# Designing a minibinder for a Megamonas CRP/FNR family regulator

The target is a CRP/FNR family transcriptional regulator from Megamonas.

Target sequence: MPCAFAKVMNENIHLEAITYKLATKRLCTVTWAMQQMMFTSFDKRLAEFLLNESNTTNSDEINMTHEQIAKLMGSAREVVTRMLKYFSTEGYVELTRGKVKIINKQALEKL

Starting binder sequence: SKEEMEEAIAKVSPEDKRKILSTVSKLQRLFRQLRAAIRAGDRAEVERVLQEYFDNMVIAAVRMYRAGISPELIHEYLASLP

Computed backbone of the complex, before any changes:
């Protein structure tokens, strides 16, 4: 992993320093994501949150920012943002500014 | 090892295999974009591409985990990517 970045960085030392800082964050981010999945079942917790909000408002559109969702879940905004991006990539939700729209409710229920 | 991950991917469902391989391919494309942005000296593009790369590293890790691949193998594999 660092070897590939090192070869690219030899051509620009300033960008090399920036990229090494971000590469270190990469390893921490992956480790952290695995801990969230393994020890908190965060994907299930977020799915239940979205389903509860949808049922309470009788709407598939959750008009909340990621920070608002995180506050209500007792979680960090970054955790919520990354998991919502995962849900969006899987086709469970659609993300727009200040809004999470449930696209596949059954998929969320099966988590 | 790379061989261990390939063996593990062979055991997962065809749908999970497709999703994992798609994300790995995207990581490879993002690395090429990163290299191009560095050569162009485009700091904003470097930061944008790296952020997209991190997002897709998480997606890949989650897809592998949900497919039943061990966390240790996931870490080893993703650390070994170009």
């Amino acid at each position: 992993m660092p070897c590939a970045f090192a070869k690219v960085m030899n051509e620009n030392i300033h960008l090399e320093a920036i990229t090494y800082k971000l590469a270190t964050k990469r390893l921490c981010t992956v480790t952290w994501a695995m801990q969230q999945m393994m020890f908190t079942s965060f994907d299930k917790r977020l799915a239940e949150f979205l389903l509860n909000e949808s049922n309470t408002t009788n709407s598939d559109e959750i008009n909340m920012t990621h920070e608002q969702i995180a506050k209500l879940m007792g979680s960090a905004r970054e955790v919520v943002t990354r998991m919502l991006k995962y849900f969006s990539t899987e086709g469970y939700v659609e993300l727009t500014r200040g809004k999470v729209k449930i696209i596949n409710k059954q998929a969320l229920e099966k988590l | 090892s790379k061989e261990e991950m390939e063996e593990a991917i062979a055991k997962v469902s065809p749908e999970d295999k497709r999703k994992i391989l798609s994300t790995v391919s995207k990581l490879q494309r993002l690395f090429r974009q990163l290299r191009a942005a560095i050569r162009a000296g485009d700091r904003a593009e470097v930061e944008r591409v790296l952020q997209e790369y991190f997002d897709n590293m998480v997606i890949a890790a989650v897809r592998m985990y949900r497919a039943g691949i061990s966390p240790e193998l996931i870490h080893e594999y993703l650390a070994s990517l170009p």

All structures and binding effects here are computed, and it would take experiments to confirm them.

## Helix 4 and the target's methionines

With the starting binder as the baseline, what does H75->F/L81->F do in helix 4 and the loop after it? Computed binding stays about level, so neither substitution is kept. Binder H75 rests against target V30, T31 and M34 and hydrogen bonds to T31. Phenylalanine cannot make that bond and lies against target L27 and V30, while binder F81 gains a backbone hydrogen bond to target R26. The gains and losses may cancel.

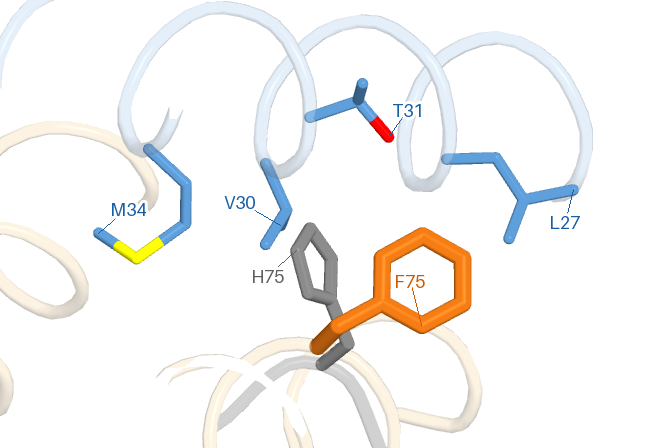
H75->F is shown with the old side chain in gray, the new one in orange, and target L27, V30, T31 and M34 in blue. Here and below, any dashes link polar atoms that lie close in one sampled model; a bond that most other predictions lack is treated as absent in the text.

How does A79->E/S80->L fare at the end of helix 4? This candidate is inferior by the score and is set aside. Binder A79 only grazes target R26 and L27, and binder S80 has no lasting contact. The altered binder cannot be placed reliably on the target, so contacts offer no explanation.

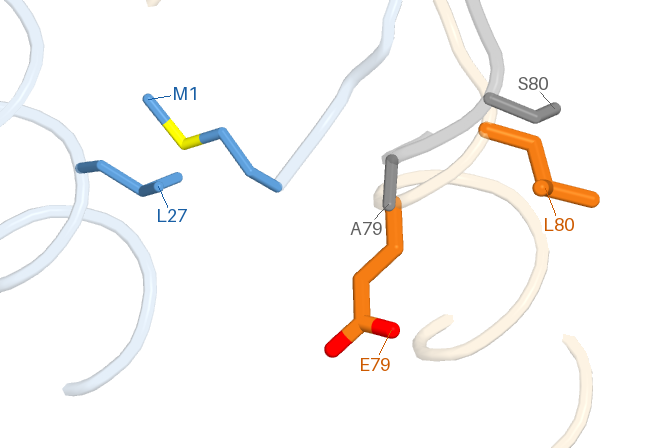
A79->E/S80->L is shown with target M1 and L27.

What happens with V62->M/H75->M, which puts a methionine in each of helices 3 and 4? Computed binding goes up sharply, and this candidate becomes the baseline. Binder V62 touches target M37 and Y86, whereas M62 also reaches target D43 and M83. Binder M75 gives up the histidine's hydrogen bond and its contact with target V30, but lies along target T31, M34, Q35 and M38.

Flexible, nonpolar side chains plausibly suit this methionine-rich surface. The whole binder also shifts, bringing its R43, V46 and L50 against target L15, T19 and A23, respectively, while its F54 leaves target L22 and K25. The gain cannot be assigned to either substitution alone.

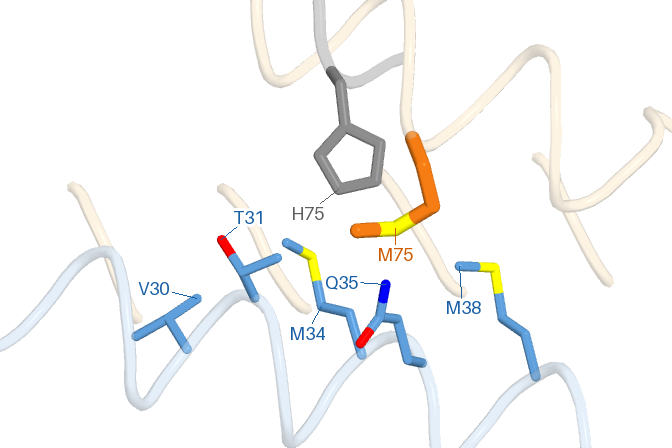
H75->M is shown with target V30, T31, M34, Q35 and M38.

## Along the face of helix 3

How does helix 3 respond to F54->W/I59->H? The pair is predicted to be very harmful, and the baseline stands. Binder W54 retains the phenylalanine's contacts with target R26, L27 and V30 and trades target A23 for F5. Binder H59 touches target Y86 as well as T89. Elsewhere, binder L50, D55 and L78 lose their packing against target A23, K85 and M34, respectively, which suggests that the new rings disturb the surrounding fit.

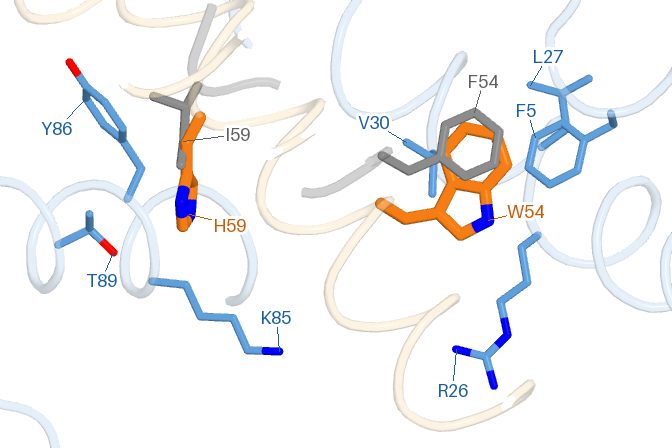
F54->W/I59->H appears with target F5, R26, L27, V30, K85, Y86 and T89.

What follows from R63->Q/L78->I, in helices 3 and 4? Computed binding goes down, so the pair is dropped. The salt bridge from binder R63 to target E90 becomes a hydrogen bond from a neutral glutamine. Binder I78 still touches target M34, as leucine does, but binder M62 loses target D43. The missing charge pair is a likely cause, though the branching of isoleucine could also matter.

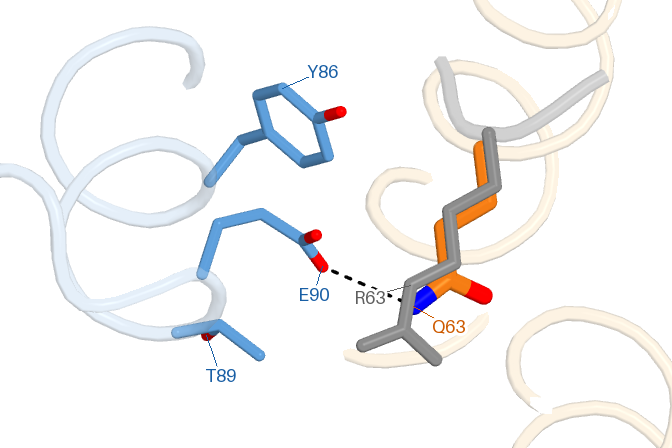
R63->Q is drawn beside target Y86, T89 and E90.

Where does Q51->D/F54->G, with both changes in helix 3, leave the design? It is superior by the score and becomes the baseline, carrying both methionines with it. Binder Q51 hydrogen bonds to target R26, whereas D51 forms a salt bridge with target K85. Glycine gives up the ring's contacts with target A23, R26, L27 and V30 and only brushes V30 and R82.

Binder I38 gains a backbone hydrogen bond to target T19 and packing against Y20, and binder E47 meets target L22. Some contacts disappear, including that of binder M62 with target M37. The added charge may suit the basic patch, and removing the ring may let the helices settle differently, but the two effects are not separated.

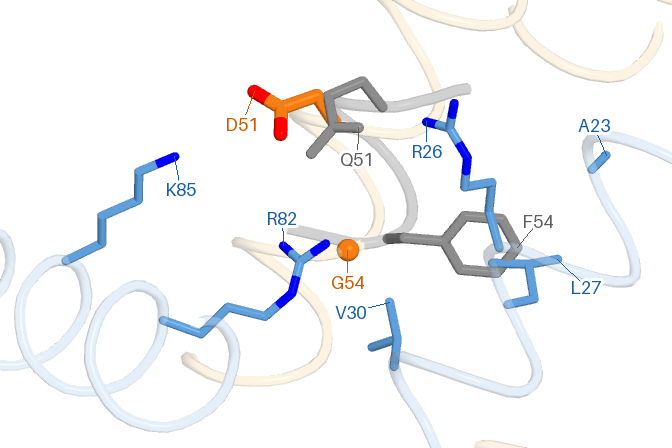
Q51->D/F54->G is shown with target A23, R26, L27, V30, R82 and K85.

What is the effect of D55->E/P71->L, in helices 3 and 4? Computed binding goes down steeply, and the candidate is discarded. Binder D55 forms salt bridges with target R82 and K85, while the longer E55 merely rests against K85. The bridge from binder D51 also disappears, as do the hydrogen bond and target Y20 contact of binder I38. Binder L71 touches target M38 and F39 just as proline does. Side-chain length may therefore matter as much as charge at binder position 55, although replacing proline could also alter helix 4.

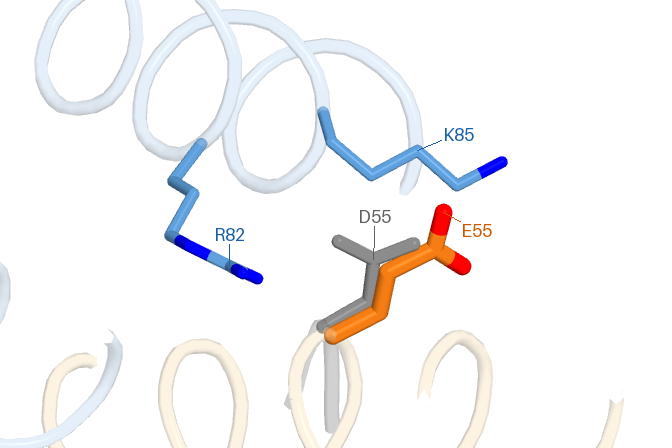
D55->E appears beside target R82 and K85.

## Helix 2 and the charged contacts

Does V12->L/V24->I, in a loop and helix 2, change anything? It is predicted to be harmless but brings no clear gain, so the baseline is retained. Neither binder position has a persistent target contact before or after, and both remain nonpolar, which probably explains the indifference.

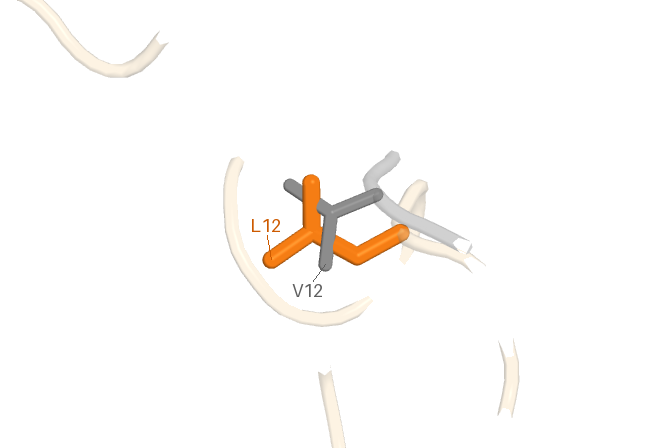
V12->L is shown with no target residue near enough to draw.

What about K19->A/I59->R, which removes a positive charge from helix 2 and adds one to helix 3? The result is inferior by the score and is not adopted. Alanine loses the salt bridge between binder K19 and target E90. In this baseline, binder I59 lies against target Y86 and T89, whereas R59 touches and hydrogen bonds to T89 alone. The new bond apparently fails to make up for the lost charge pair and aromatic contact.

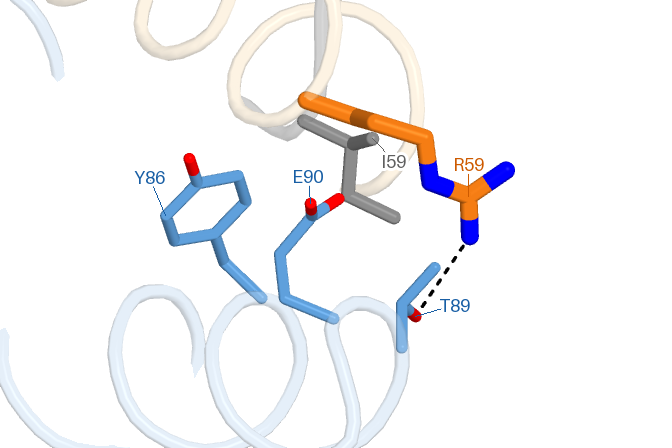
I59->R is shown with target Y86, T89 and E90.

How does the binder take D51->A/D55->V in helix 3? These substitutions are predicted to be harmful, so both aspartates stay. Binder A51 loses contact with the target, and V55 only leans on target K85. Their salt bridges to target R82 and K85 are gone, and binder I38 again loses its hydrogen bond to target T19 and its contact with Y20. This supports the idea that the basic patch favors acidic partners.

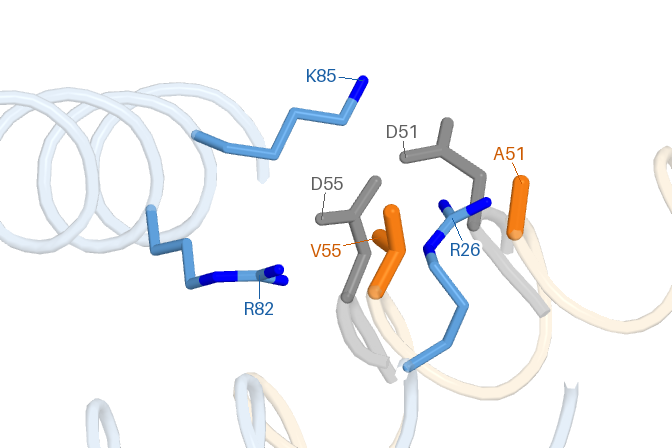
D51->A/D55->V is drawn with target R26, R82 and K85.

## The nonpolar patch and the interface rim

What comes of M57->W/P71->V, in helices 3 and 4? Computed binding goes down, leaving the baseline in place. Binder M57 spans target V30 and M34, but tryptophan keeps only M34. Binder V71 preserves the proline's contacts with target M38 and F39. However, target M38 loses both a hydrogen bond to its backbone from binder Y65 and packing from binder I74. Either the bulky ring or the loss of proline could be unsettling this region.

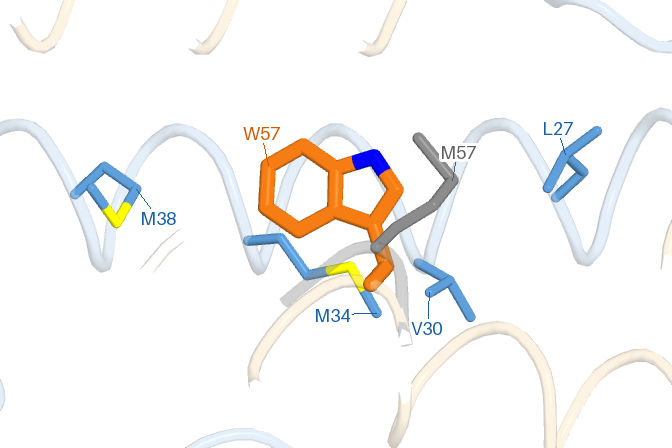
M57->W appears with target L27, V30, M34 and M38.

Does R39->Q/D42->M matter, in helix 2 and the following loop? The candidate is about equal by the score and is not carried forward. Binder R39 and D42 only skim target E16 and T19, respectively, and their replacements make no lasting contact. Binder I38 loses its backbone hydrogen bond to target T19 here too, so that loss alone probably does not explain the earlier setbacks.

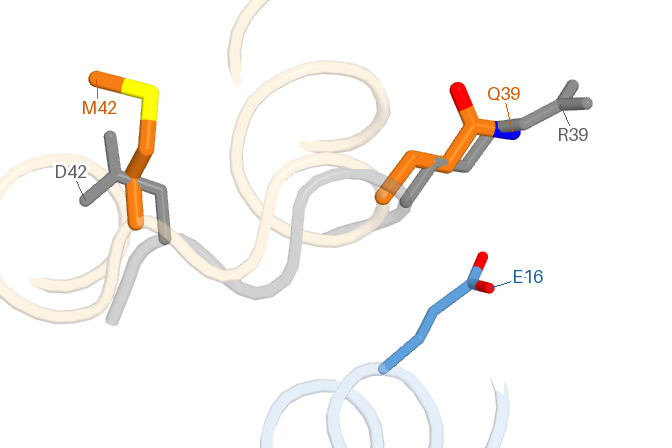
R39->Q/D42->M is shown with target E16.

How does E3->P/M57->L, in helices 1 and 3, compare? Computed binding is essentially unchanged, and so is the baseline. Binder position 3 has no steady target contact with either residue. Binder L57 reaches target V30 and M34, as methionine does, although binder L78 loses target M34. Leucine seems to fill much the same role as methionine here.

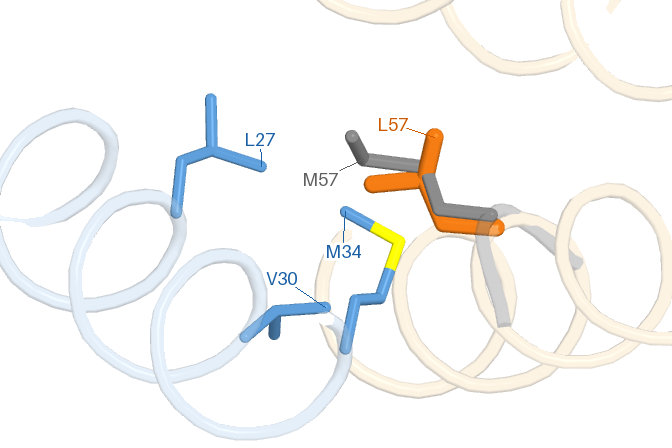
M57->L is drawn beside target L27, V30 and M34.

What does R39->E/E72->L do in helices 2 and 4? It is predicted to be harmless, with no advantage that would displace the baseline. Before and after, binder position 39 makes only glancing contact with target E16, as does binder position 72 with target F39. Even a charge reversal seems tolerable at so loose a contact.

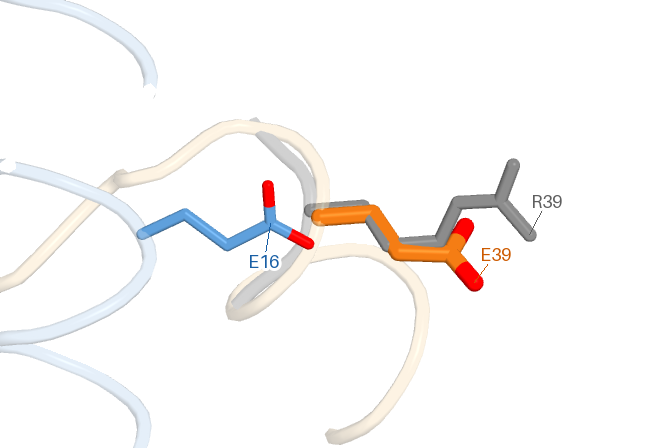
R39->E is shown near target E16.

## The center of the interface

What results from Y53->W/M75->H, which enlarges a ring in helix 3 and restores the histidine in helix 4? This candidate is inferior by the score and is left behind. Binder Y53 touches target L27, and W53 adds target R26 and V30, but binder L50 loses target L27. Binder H75 keeps only target T31, giving up M34, Q35 and M38. The result fits a preference for methionine's reach at position 75, though tryptophan may share the blame.

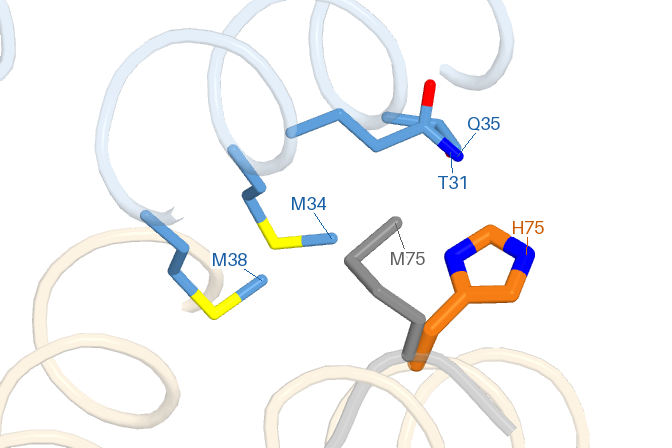
M75->H appears with target T31, M34, Q35 and M38.

How do the neighboring substitutions A61->Y/M62->L fare in helix 3? They are predicted to be strongly harmful, and neither is kept. Binder Y61 adds target M38 to the alanine's contact with M34. Binder L62 holds target M83 and Y86 but loses D43. Binder M57 also leaves target V30, binder P71 leaves target F39, and binder Y65 loses its hydrogen bond to target M38. Tyrosine may wedge the surfaces apart, leucine may be too short, or both.

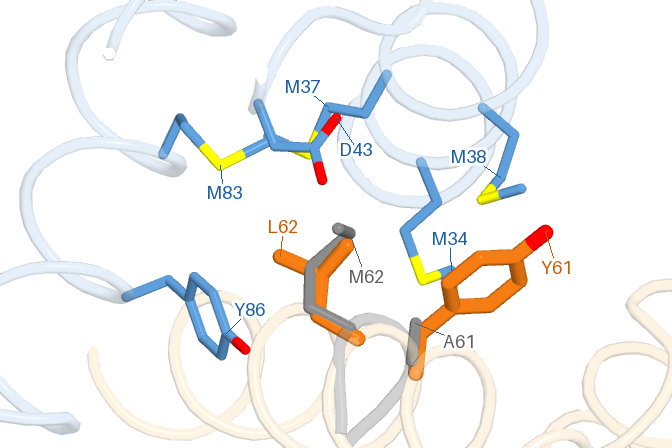
A61->Y/M62->L is shown with target M34, M37, M38, D43, M83 and Y86.

What happens with K19->A/V58->F, in helices 2 and 3? Computed binding goes down a long way, and the baseline holds. Binder A19 again forfeits the salt bridge to target E90. Binder V58 touches target M37 and R82, and F58 adds target A33, M34, M83 and Y86. Meanwhile, binder I38 and V46 lose contacts around target T19 and Y20. The ring's many neighbors may reflect crowding, though its effect is not isolated from the lost charge.

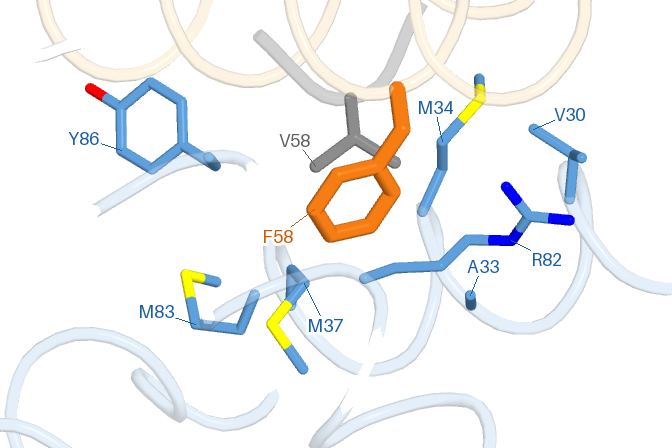
V58->F is drawn with target V30, A33, M34, M37, R82, M83 and Y86.

## The whole interface

The best design overall carries Q51->D/F54->G/V62->M/H75->M and is far superior to the starting binder by the score.

Final binder sequence: SKEEMEEAIAKVSPEDKRKILSTVSKLQRLFRQLRAAIRAGDRAEVERVLDEYGDNMVIAAMRMYRAGISPELIMEYLASLP

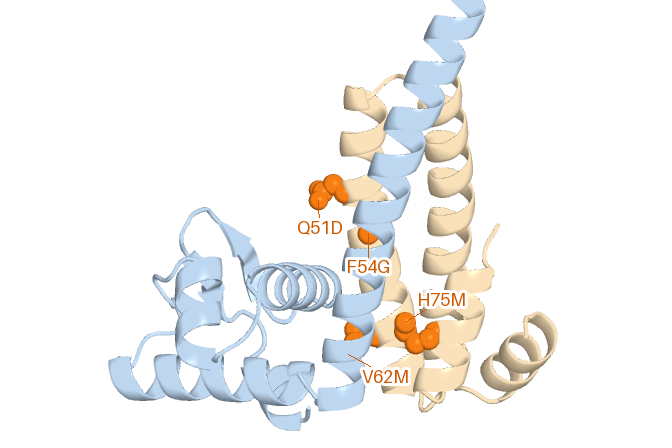
The final complex shows the target in pale blue and the binder in pale orange, with side chains that differ from the start as orange spheres.

The predictions favor an interface carried mainly by binder helices 3 and 4. Flexible nonpolar side chains suit its center, with binder M62 against target M83 and Y86 and binder M75 along target T31, M34, Q35 and M38. Methionine or leucine serves at binder position 57, while binder I59 covers target Y86 and T89, and binder Y65 and P71 meet target M38.

Around this center, the predictions favor matched charges: short acidic side chains at binder positions 51 and 55 for the patch formed by target R82 and K85, and basic ones at binder positions 19 and 63 for target E90. They also favor keeping binder positions 54, 58 and 61 small, as glycine, valine and alanine.

The changes to avoid, by these predictions, are removing those salt bridges, lengthening binder D55, and putting larger aromatic rings at binder positions 54, 57, 58 or 61. Because the substitutions come in pairs, each preference for a single position remains an inference.